Replacements in a nanobody designed against a Xanthomonadaceae SmpA/OmlA domain-containing lipoprotein

The target is a lipoprotein SmpA/OmlA domain-containing protein from Xanthomonadaceae, with the sequence: MHIRILQIFFLVTLTSYSSSAVSSPLLSSLAAELRAMRALPMATPTNARCPSDTAPLIGLSQNQLQVALGKPDFINKSDRSWTYFFTSPVPPHQFGGGYPELSFAIGTTKRVVNVTCHYSR

The starting nanobody, numbered sequentially along its chain, is: QVQLQESGGGLVQAGGSLRLSCAASGITSKYNIMAWYRQTPGKQRERIAIIGSFGSTAYVDSVKGRFTISRDDAKNTMYLQMNSLIPEDTAVYYCNLILFLEDDEEEFWGRGTQVTVSS

Computed backbone of the complex, before any changes:
């Protein structure tokens, strides 16, 4: 009984595990946005905006962030936050085009405890 | 069932403007990405503009400064304002929607609308 249930559960778990690894709809949409911006050739102007509601991002694991968004662009050691810049590569001569800095404060359980988003210069 | 319908294509002289619309029905998630693609015969379909759930936008270099993507979530409609059109903009333009669901992503396409820019 348990072994055969384990085999069926393993197949279902593999399917569910694949889906669950990137399951938060808000995180998935932000990840798709970031990837689309980073795939653009050259320094392309972007007009990214902060999410209006970040509550669904609270409690996500550090691993879920990294799987979906990749390596953070900046890690602030003093408050243990991970920051992602939602822009294409910024050209050296681009001025005045503020873009979101999405920062995740990581608690001691390695889960998101706070999310801030503000526009950079 | 999600359905996408493009409108606003047609024939326009170089230097002119067109506004494309993509009306979406049956959207089941507020977390989604909408995009415009275009395709010329013999070439792969190219994504030229995207707009995120919160209004973020990005463009390929060939259209930046001339094209503006926007969305009206109350009407579930996306727009592409196309200015300073050149003959190289002649293509079939497709609306694209990706819905992000709890354990799935669903992608939908419109039928396309022809844009022809004459010199």
């Amino acid at each position: 009984m348990h072994i055969r249930i384990l085999q069926i559960f393993f197949l279902v778990t593999l399917t569910s595990y694949s889906s669950s690894a990137v399951s938060s709809p808000l995180l998935s949409s932000l990840a798709a946005e970031l990837r689309a911006m980073r795939a653009l050739p050259m320094a392309t102007p972007t007009n990214a905006r902060c999410p209006s509601d970040t509550a669904p991002l609270i409690g996500l694991s550090q691993n879920q962030l990294q799987v979906a968004l990749g390596k953070p662009d900046f890690i602030n050691k003093s408050d243990r936050s991970w920051t992602y810049f939602f822009t294409s590569p910024v050209p050296p001569h681009q001025f005045g085009g503020g873009y979101p800095e999405l920062s995740f404060a990581i608690g001691t359980t390695k889960r998101v405890v706070n999310v801030t988003c503000h526009y950079s210069r | 069932q999600v359905q996408l319908q493009e409108s606003g294509g047609g024939l326009v002289q170089a230097g002119g403007s067109l506004r494309l619309s993509c009306a979406a029905s049956g959207i089941t998630s507020k977390y989604n990405i909408m995009a415009w693609y275009r395709q010329t015969p013999g070439k792969q379909r190219e994504r030229i503009a995207i707009i995120g759930s919160f209004g973020s936008t990005a463009y390929v270099d060939s259209v930046k400064g001339r094209f503006t993507i926007s969305r009206d979530d109350a009407k579930n409609t996306m727009y592409l304002q196309m200015n300073s059109l050149i003959p190289e903009d002649t293509a079939v333009y497709y609306c694209n929607l990706i819905l992000f669901l709890e354990d799935d992503e669903e992608e939908f396409w419109g039928r396309g609308t022809q844009v022809t820019v004459s010199s």

All structures and binding effects described here are computed, and none has been measured.

The first variant carries F100Y in the binder's CDR3 and is predicted to be strongly deleterious. In the parent, the best design so far, Phe100 lies against Pro25, Ser28, Ser29 and Ala32 of a target helix. With tyrosine, the complex cannot be modelled reliably. The added hydroxyl may be hard to accommodate on this surface.

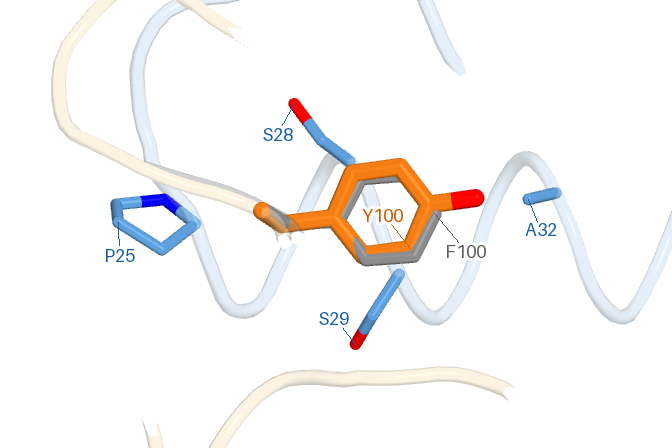
F100Y overlaid on the parent's pose near target Pro25, Ser28, Ser29 and Ala32, with the old side chain gray, the new one orange and target residues blue. Each close-up shows one of several predicted models, with close polar atoms joined by dashes; the text follows the consensus of the predictions, so the two can differ.

T28I, in CDR1, is predicted to be strongly beneficial. Neither threonine nor isoleucine makes a lasting contact with the target, so the interface does not explain the gain. An effect on the loop's own conformation is possible. The variant becomes the parent.

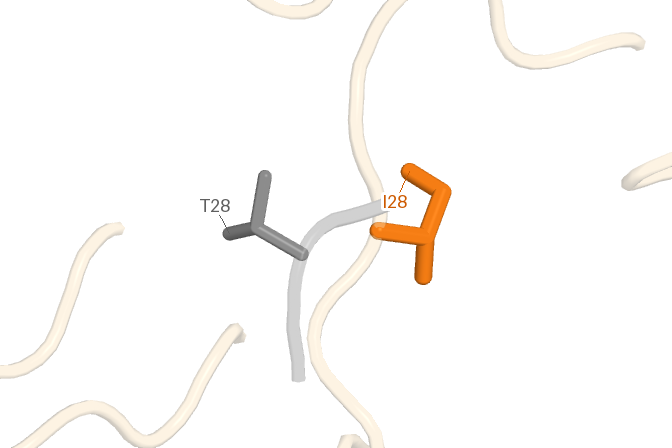
T28I, with no target residue near enough to be drawn.

Together, I33P in CDR1 and E102P in CDR3 are predicted to be strongly deleterious. In the parent, binder Ile33 rests on target Ala32 and Glu33, and binder Glu102 on target Pro25. The variant has no dependable binding mode. Proline restricts the backbone and removes its amide hydrogen, so either replacement could distort its loop.

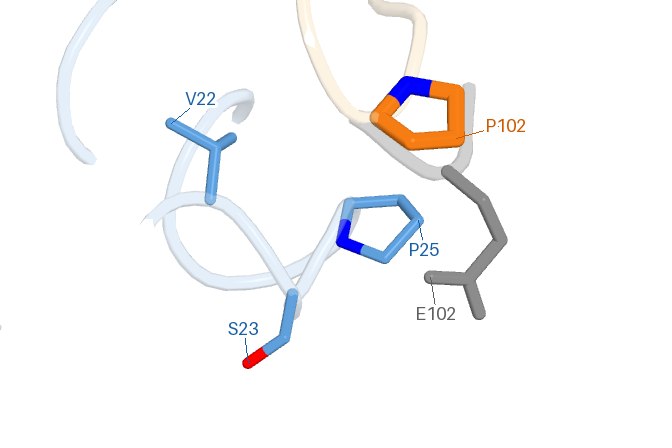
E102P overlaid on the parent's pose near target Val22, Ser23 and Pro25.

A strongly deleterious effect is predicted for T57F in CDR2. Binder Thr57 forms a main-chain hydrogen bond with the backbone of Asn47, in a target loop. Phenylalanine keeps this bond and also leans against Asn47, but neighbouring binder Ala58 loses contact with target Thr46. The ring may disturb how this stretch of CDR2 sits.

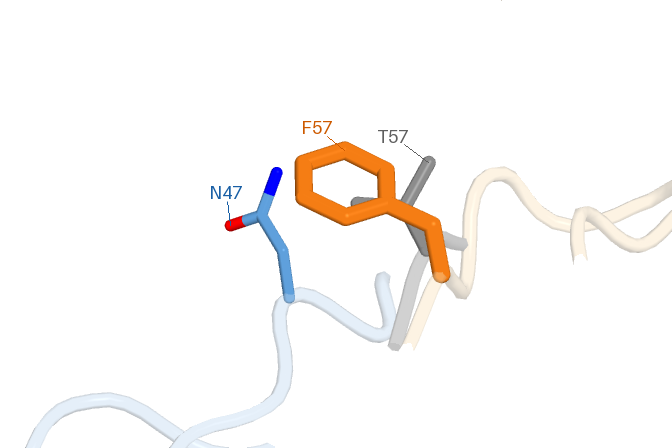
T57F beside target Asn47.

The combination of A58I in CDR2 and D104G in CDR3 is predicted to be beneficial. Whereas binder Ala58 touches target Thr46, Ile58 reaches a hydrophobic patch formed by target Ala36, Met37 and Leu40. Binder Thr57 gains a hydrogen bond to target Asn47, while framework residues Arg47 and Ile50 lose contact with target Ala36. Position 104 makes no stable contact before or after. Covering the patch is a plausible source of the gain, although neither replacement is tested alone. Both are carried forward.

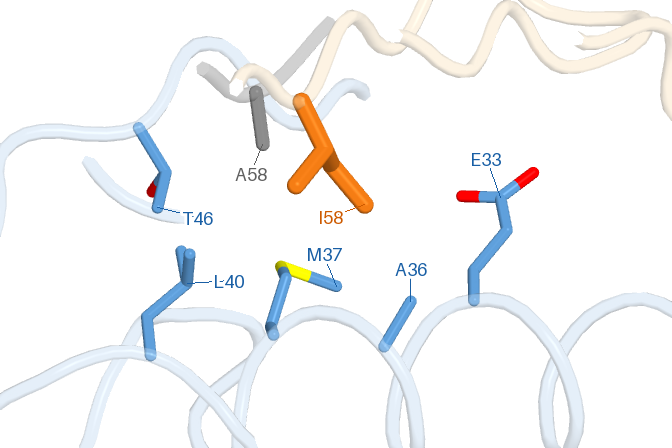
A58I with target Glu33, Ala36, Met37, Leu40 and Thr46.

S53T, in CDR2, is predicted to be neutral. Serine and threonine both only graze target Glu33, and the extra methyl group appears to find nothing useful to cover. The parent keeps Ser53.

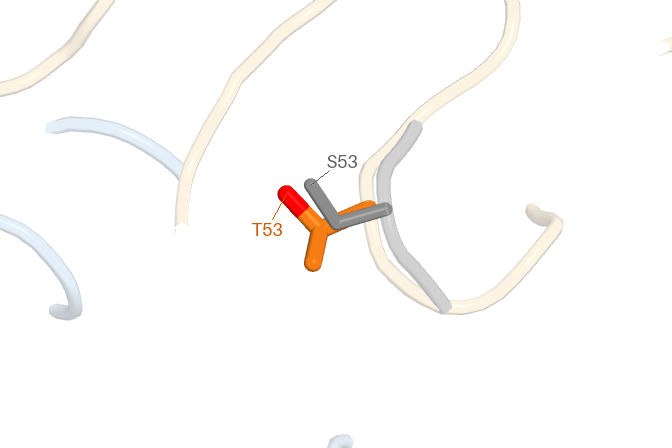
S53T, with no target residue close enough to show.

The CDR2 replacement F54T is predicted to be deleterious. Binder Phe54 spans Leu26 of the target helix and Pro51 and Ser52 of the target loop. Threonine retains Pro51 and forms a hydrogen bond to target Glu33, but gives up Leu26 and Ser52. The new bond apparently cannot make up for the surface the ring covers.

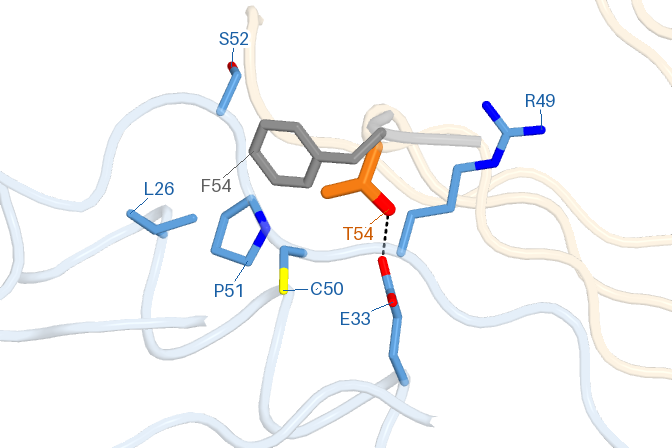
F54T with target Leu26, Glu33, Arg49, Cys50, Pro51 and Ser52.

For F100N, the predicted effect is strongly deleterious. Asparagine keeps the contacts with target Pro25, Ser28 and Ser29 and adds a hydrogen bond to Ser28, but it no longer reaches Ala32. This face of the helix seems to favor a broad nonpolar ring over a smaller polar group, even one that finds a partner.

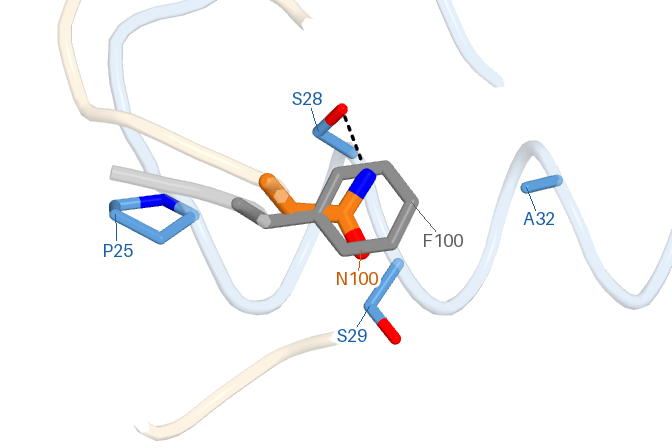
F100N with target Pro25, Ser28, Ser29 and Ala32.

L99E, in CDR3, is predicted to be neutral. Although next to binder Phe100, neither residue engages the target consistently, which may be why a charge can replace a hydrophobic side chain here. Leu99 is retained.

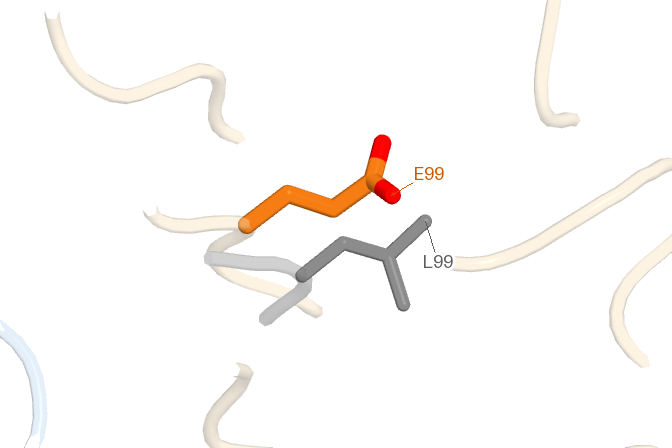
L99E, with no target residue within drawing range.

Introducing F100T is predicted to be strongly deleterious. The parent's ring covers target Pro25, Ser28, Ser29 and Ala32, whereas the variant cannot be placed on the target with confidence. Threonine is probably too short and too polar to cover the same surface.

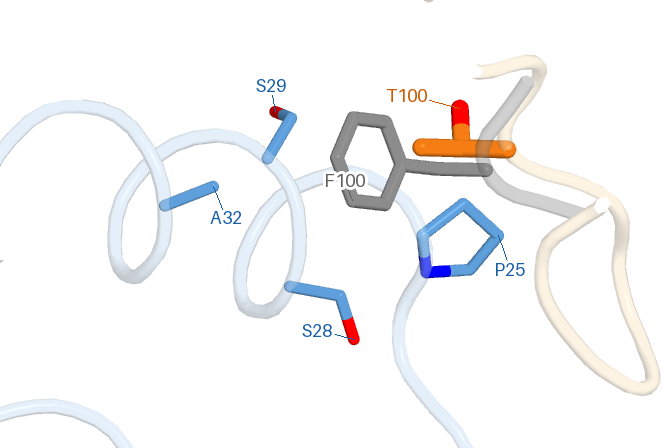
F100T overlaid on the parent's pose near target Pro25, Ser28, Ser29 and Ala32.

T57L is predicted to have a neutral effect. Leucine preserves the backbone pairing with target Asn47 and loses the additional hydrogen bond that threonine makes to it, suggesting that this extra bond is dispensable. Phenylalanine also preserves the pairing, in an earlier parent, so its poor result may reflect the ring's bulk or shape. Thr57 stays.

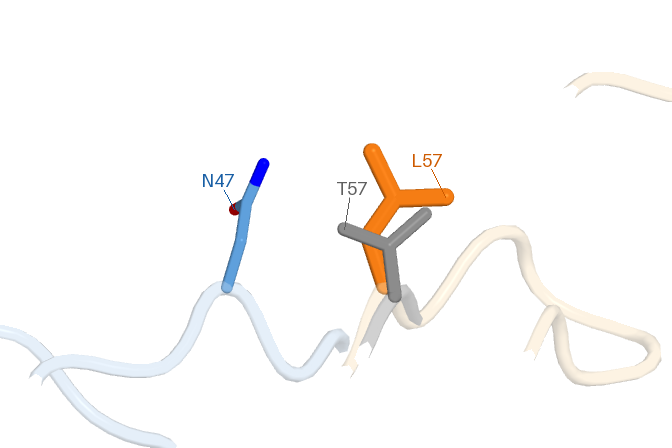
T57L beside target Asn47.

The paired CDR2 replacements S53Y and G55W are predicted to be strongly deleterious. In the parent, binder Ser53 brushes target Glu33, and binder Gly55 brushes target Asn47 and Arg49. Tyr53 gains a backbone hydrogen bond to Glu33, while Trp55 makes only marginal contact with these target residues. Binder Phe54 leaves target Ser52 for Leu30, Glu33 and a backbone bond with Arg49. Binder Ser56 loses its bond to the Arg49 backbone, and Thr57 its backbone pairing with Asn47. One or both large rings probably force CDR2 to rearrange.

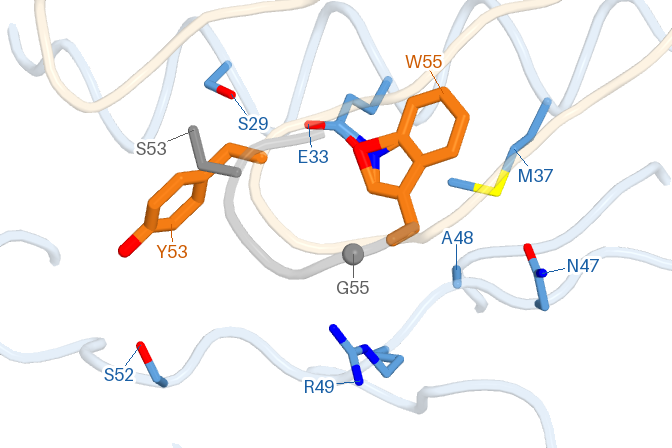
S53Y and G55W with target Ser29, Glu33, Met37, Asn47, Ala48, Arg49 and Ser52.

G52F, also in CDR2, is predicted to be beneficial. Glycine scarcely reaches target Glu33, whereas phenylalanine lies against both Glu33 and Ala36, probably filling vacant space along the helix. The binder shifts on the target, and its Ser53 gains a hydrogen bond to target Ser29. Binder Ser56 trades its bond to the target Arg49 backbone for contact with Asn47. Binder Thr57 loses its backbone pairing with Asn47, though its main chain still bonds to that residue, and binder Ile33 leaves target Ala32. This variant is the new parent.

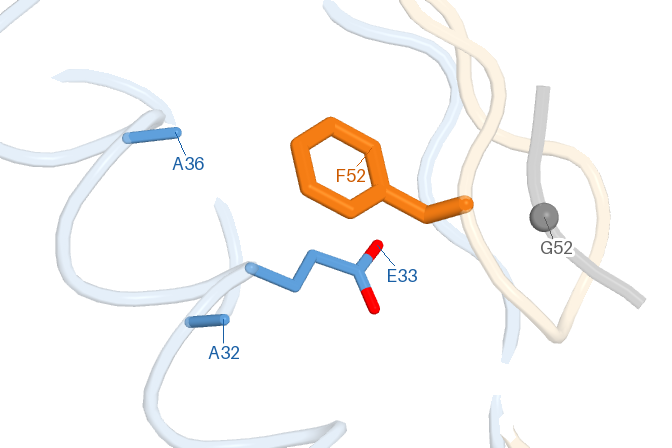
G52F with target Ala32, Glu33 and Ala36.

In CDR3, E102I with D103Y is predicted to be neutral. Binder Ile102 rests on target Pro25 as glutamate does, and Tyr103 loses the faint contact that aspartate has with target His2. Although the binder shifts, neither acidic side chain appears essential. The parent is unchanged.

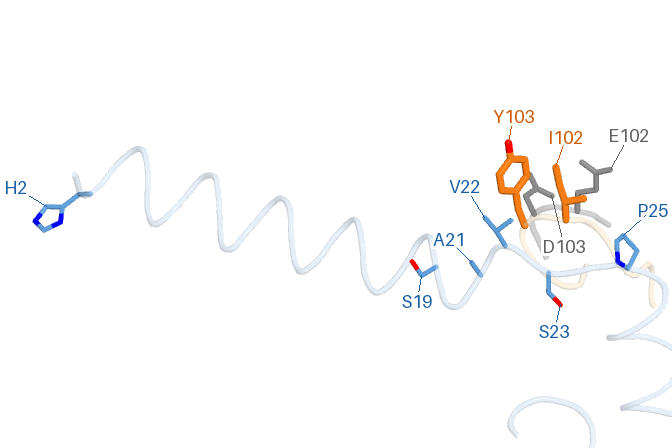
E102I and D103Y with target His2, Ser19, Ala21, Val22, Ser23 and Pro25.

A deleterious effect is predicted for Y31T in CDR1. Binder Tyr31 covers target Pro25 and Leu26, while threonine reaches only Pro25. CDR2 regains its earlier bonds to the backbones of target Arg49 and Asn47, but binder Phe52 loses target Ala36, Ser53 its bond to target Ser29, and Ser56 its contact with Asn47. The tyrosine ring may both cover hydrophobic surface and help position the binder.

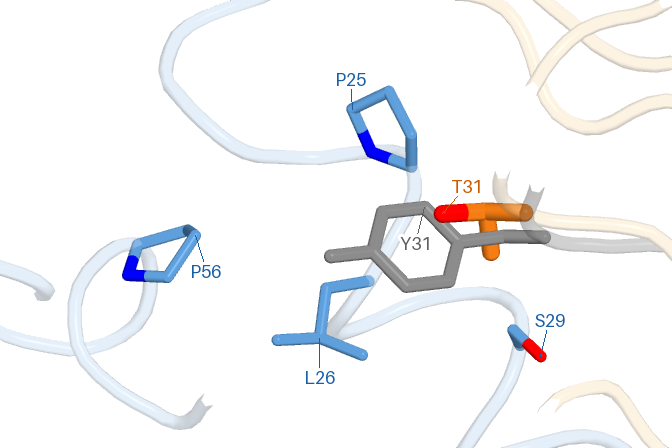
Y31T with target Pro25, Leu26, Ser29 and Pro56.

Y31D is predicted to be strongly deleterious. Aspartate touches target Pro25 and Leu26, as tyrosine does, and also Ser29, but the binder moves and its Phe54 loses target Ser52. Holding a charge against nonpolar side chains is probably costly, which would explain why aspartate fares worse than threonine.

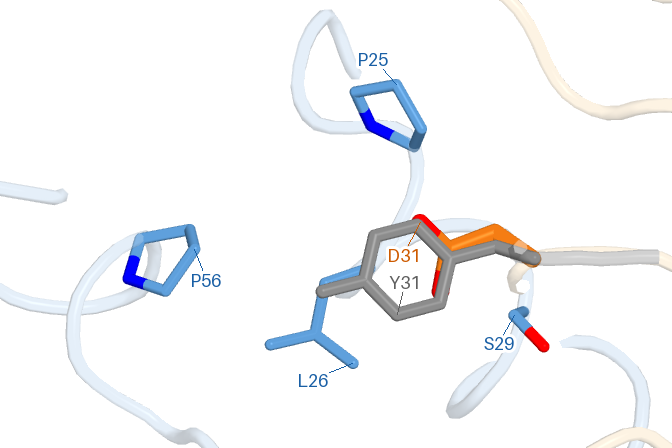
Y31D with target Pro25, Leu26, Ser29 and Pro56.

The variant with F100P and E106V, both in CDR3, is predicted to be deleterious. Binder Pro100 keeps target Ser28 and Ser29 but loses Pro25 and Ala32, and position 106 stays clear of the target. In CDR1, Lys30 gains a salt bridge with target Asp53, and Tyr31 gains hydrogen bonds to target Ser29 and Asp53. In CDR2, Ser56 loses its contact with target Asn47, and Thr57 its main-chain bond to it. Loss of the phenylalanine is the likelier cause, perhaps partly offset by the new polar contacts, but the replacements are not separated.

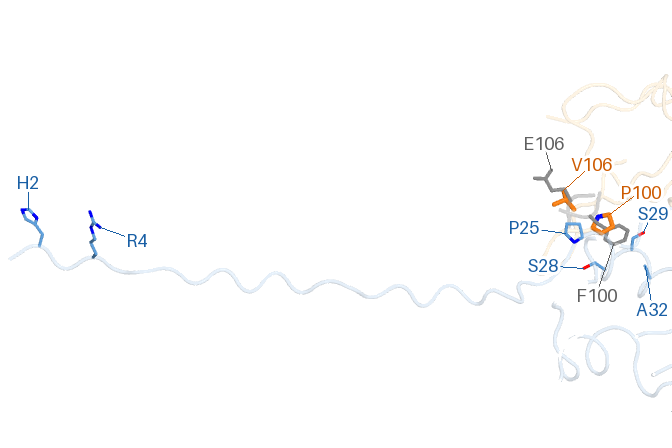
F100P and E106V with target His2, Arg4, Pro25, Ser28, Ser29 and Ala32.

D103R is predicted to be neutral. Binder Asp103 only skims target His2, and arginine finds no consistent partner. Tolerance of a charge reversal suggests that this position is peripheral, and the parent keeps its aspartate.

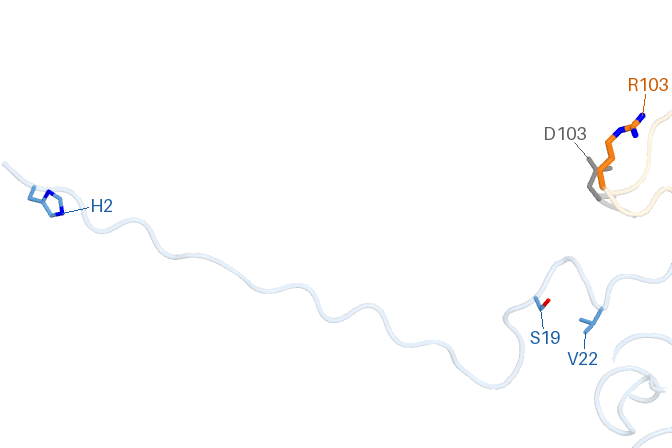
D103R with target His2, Ser19 and Val22.

Combining F52L with D103P is predicted to be strongly deleterious. The parent has binder Phe52 against target Glu33 and Ala36, and Asp103 in slight contact with target His2, whereas the variant yields no reliable complex. Leucine may fit the helix less well than the flat ring, or proline may distort CDR3 in a way that tyrosine and arginine do not. The two explanations cannot be distinguished.

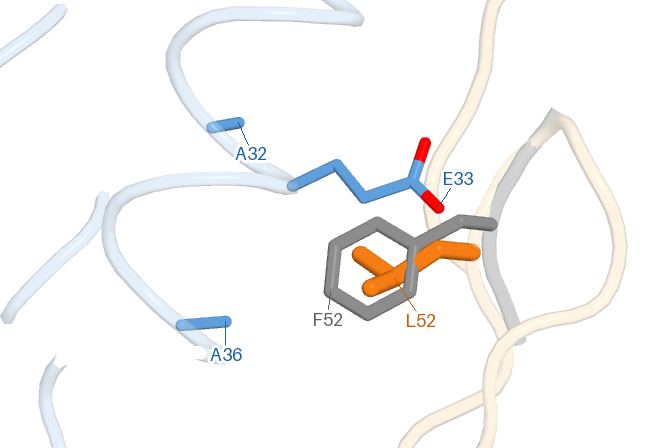
F52L with target Ala32, Glu33 and Ala36.

The best design overall carries T28I, G52F, A58I and D104G. It has a confidently modelled interface and is predicted to be a large improvement on the starting nanobody. Its sequence is: QVQLQESGGGLVQAGGSLRLSCAASGIISKYNIMAWYRQTPGKQRERIAIIFSFGSTIYVDSVKGRFTISRDDAKNTMYLQMNSLIPEDTAVYYCNLILFLEDGEEEFWGRGTQVTVSS

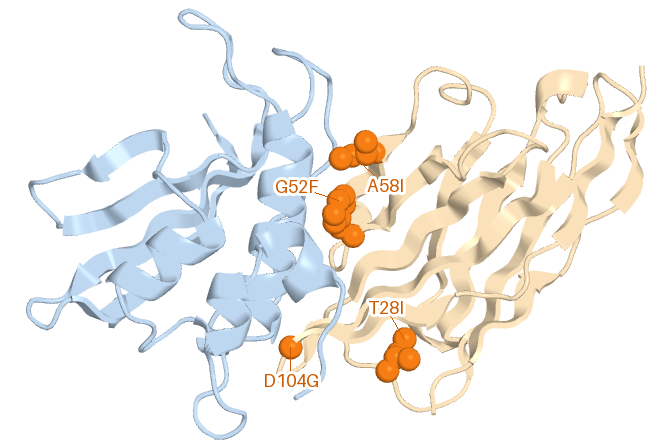
The final complex, with the target pale blue, the binder pale orange and the side chains that differ from the start as orange spheres.

Against this target, the predictions favor aromatic and hydrophobic side chains along the helical surface from Pro25 to Ala36 and on to Leu40. Binder position 100 is the most consistently sensitive, with phenylalanine preferred over every alternative tried, even tyrosine. Tyr31 is favored over target Pro25 and Leu26, Phe54 between target Leu26 and Pro51, and Phe52 against target Glu33 and Ala36. Binder Ile58 appears to suit the patch at target Ala36 and Leu40, though it is tested only with D104G. Binder Ile28 is strongly favored for reasons the contacts do not reveal.

The favored design also has small polar CDR2 residues, with Ser53, Ser56 and Thr57 hydrogen bonding to target Ser29, Glu33 and Asn47, respectively. Binder positions 99, 102 and 103 appear tolerant of changes in charge. The predictions argue against trading an interface ring for a small polar or charged residue, even when a hydrogen bond is gained, and against phenylalanine at binder position 57 or large rings at 53 and 55 together. Every variant that introduces a proline into a binding loop is also predicted to be deleterious, although each carries a second replacement.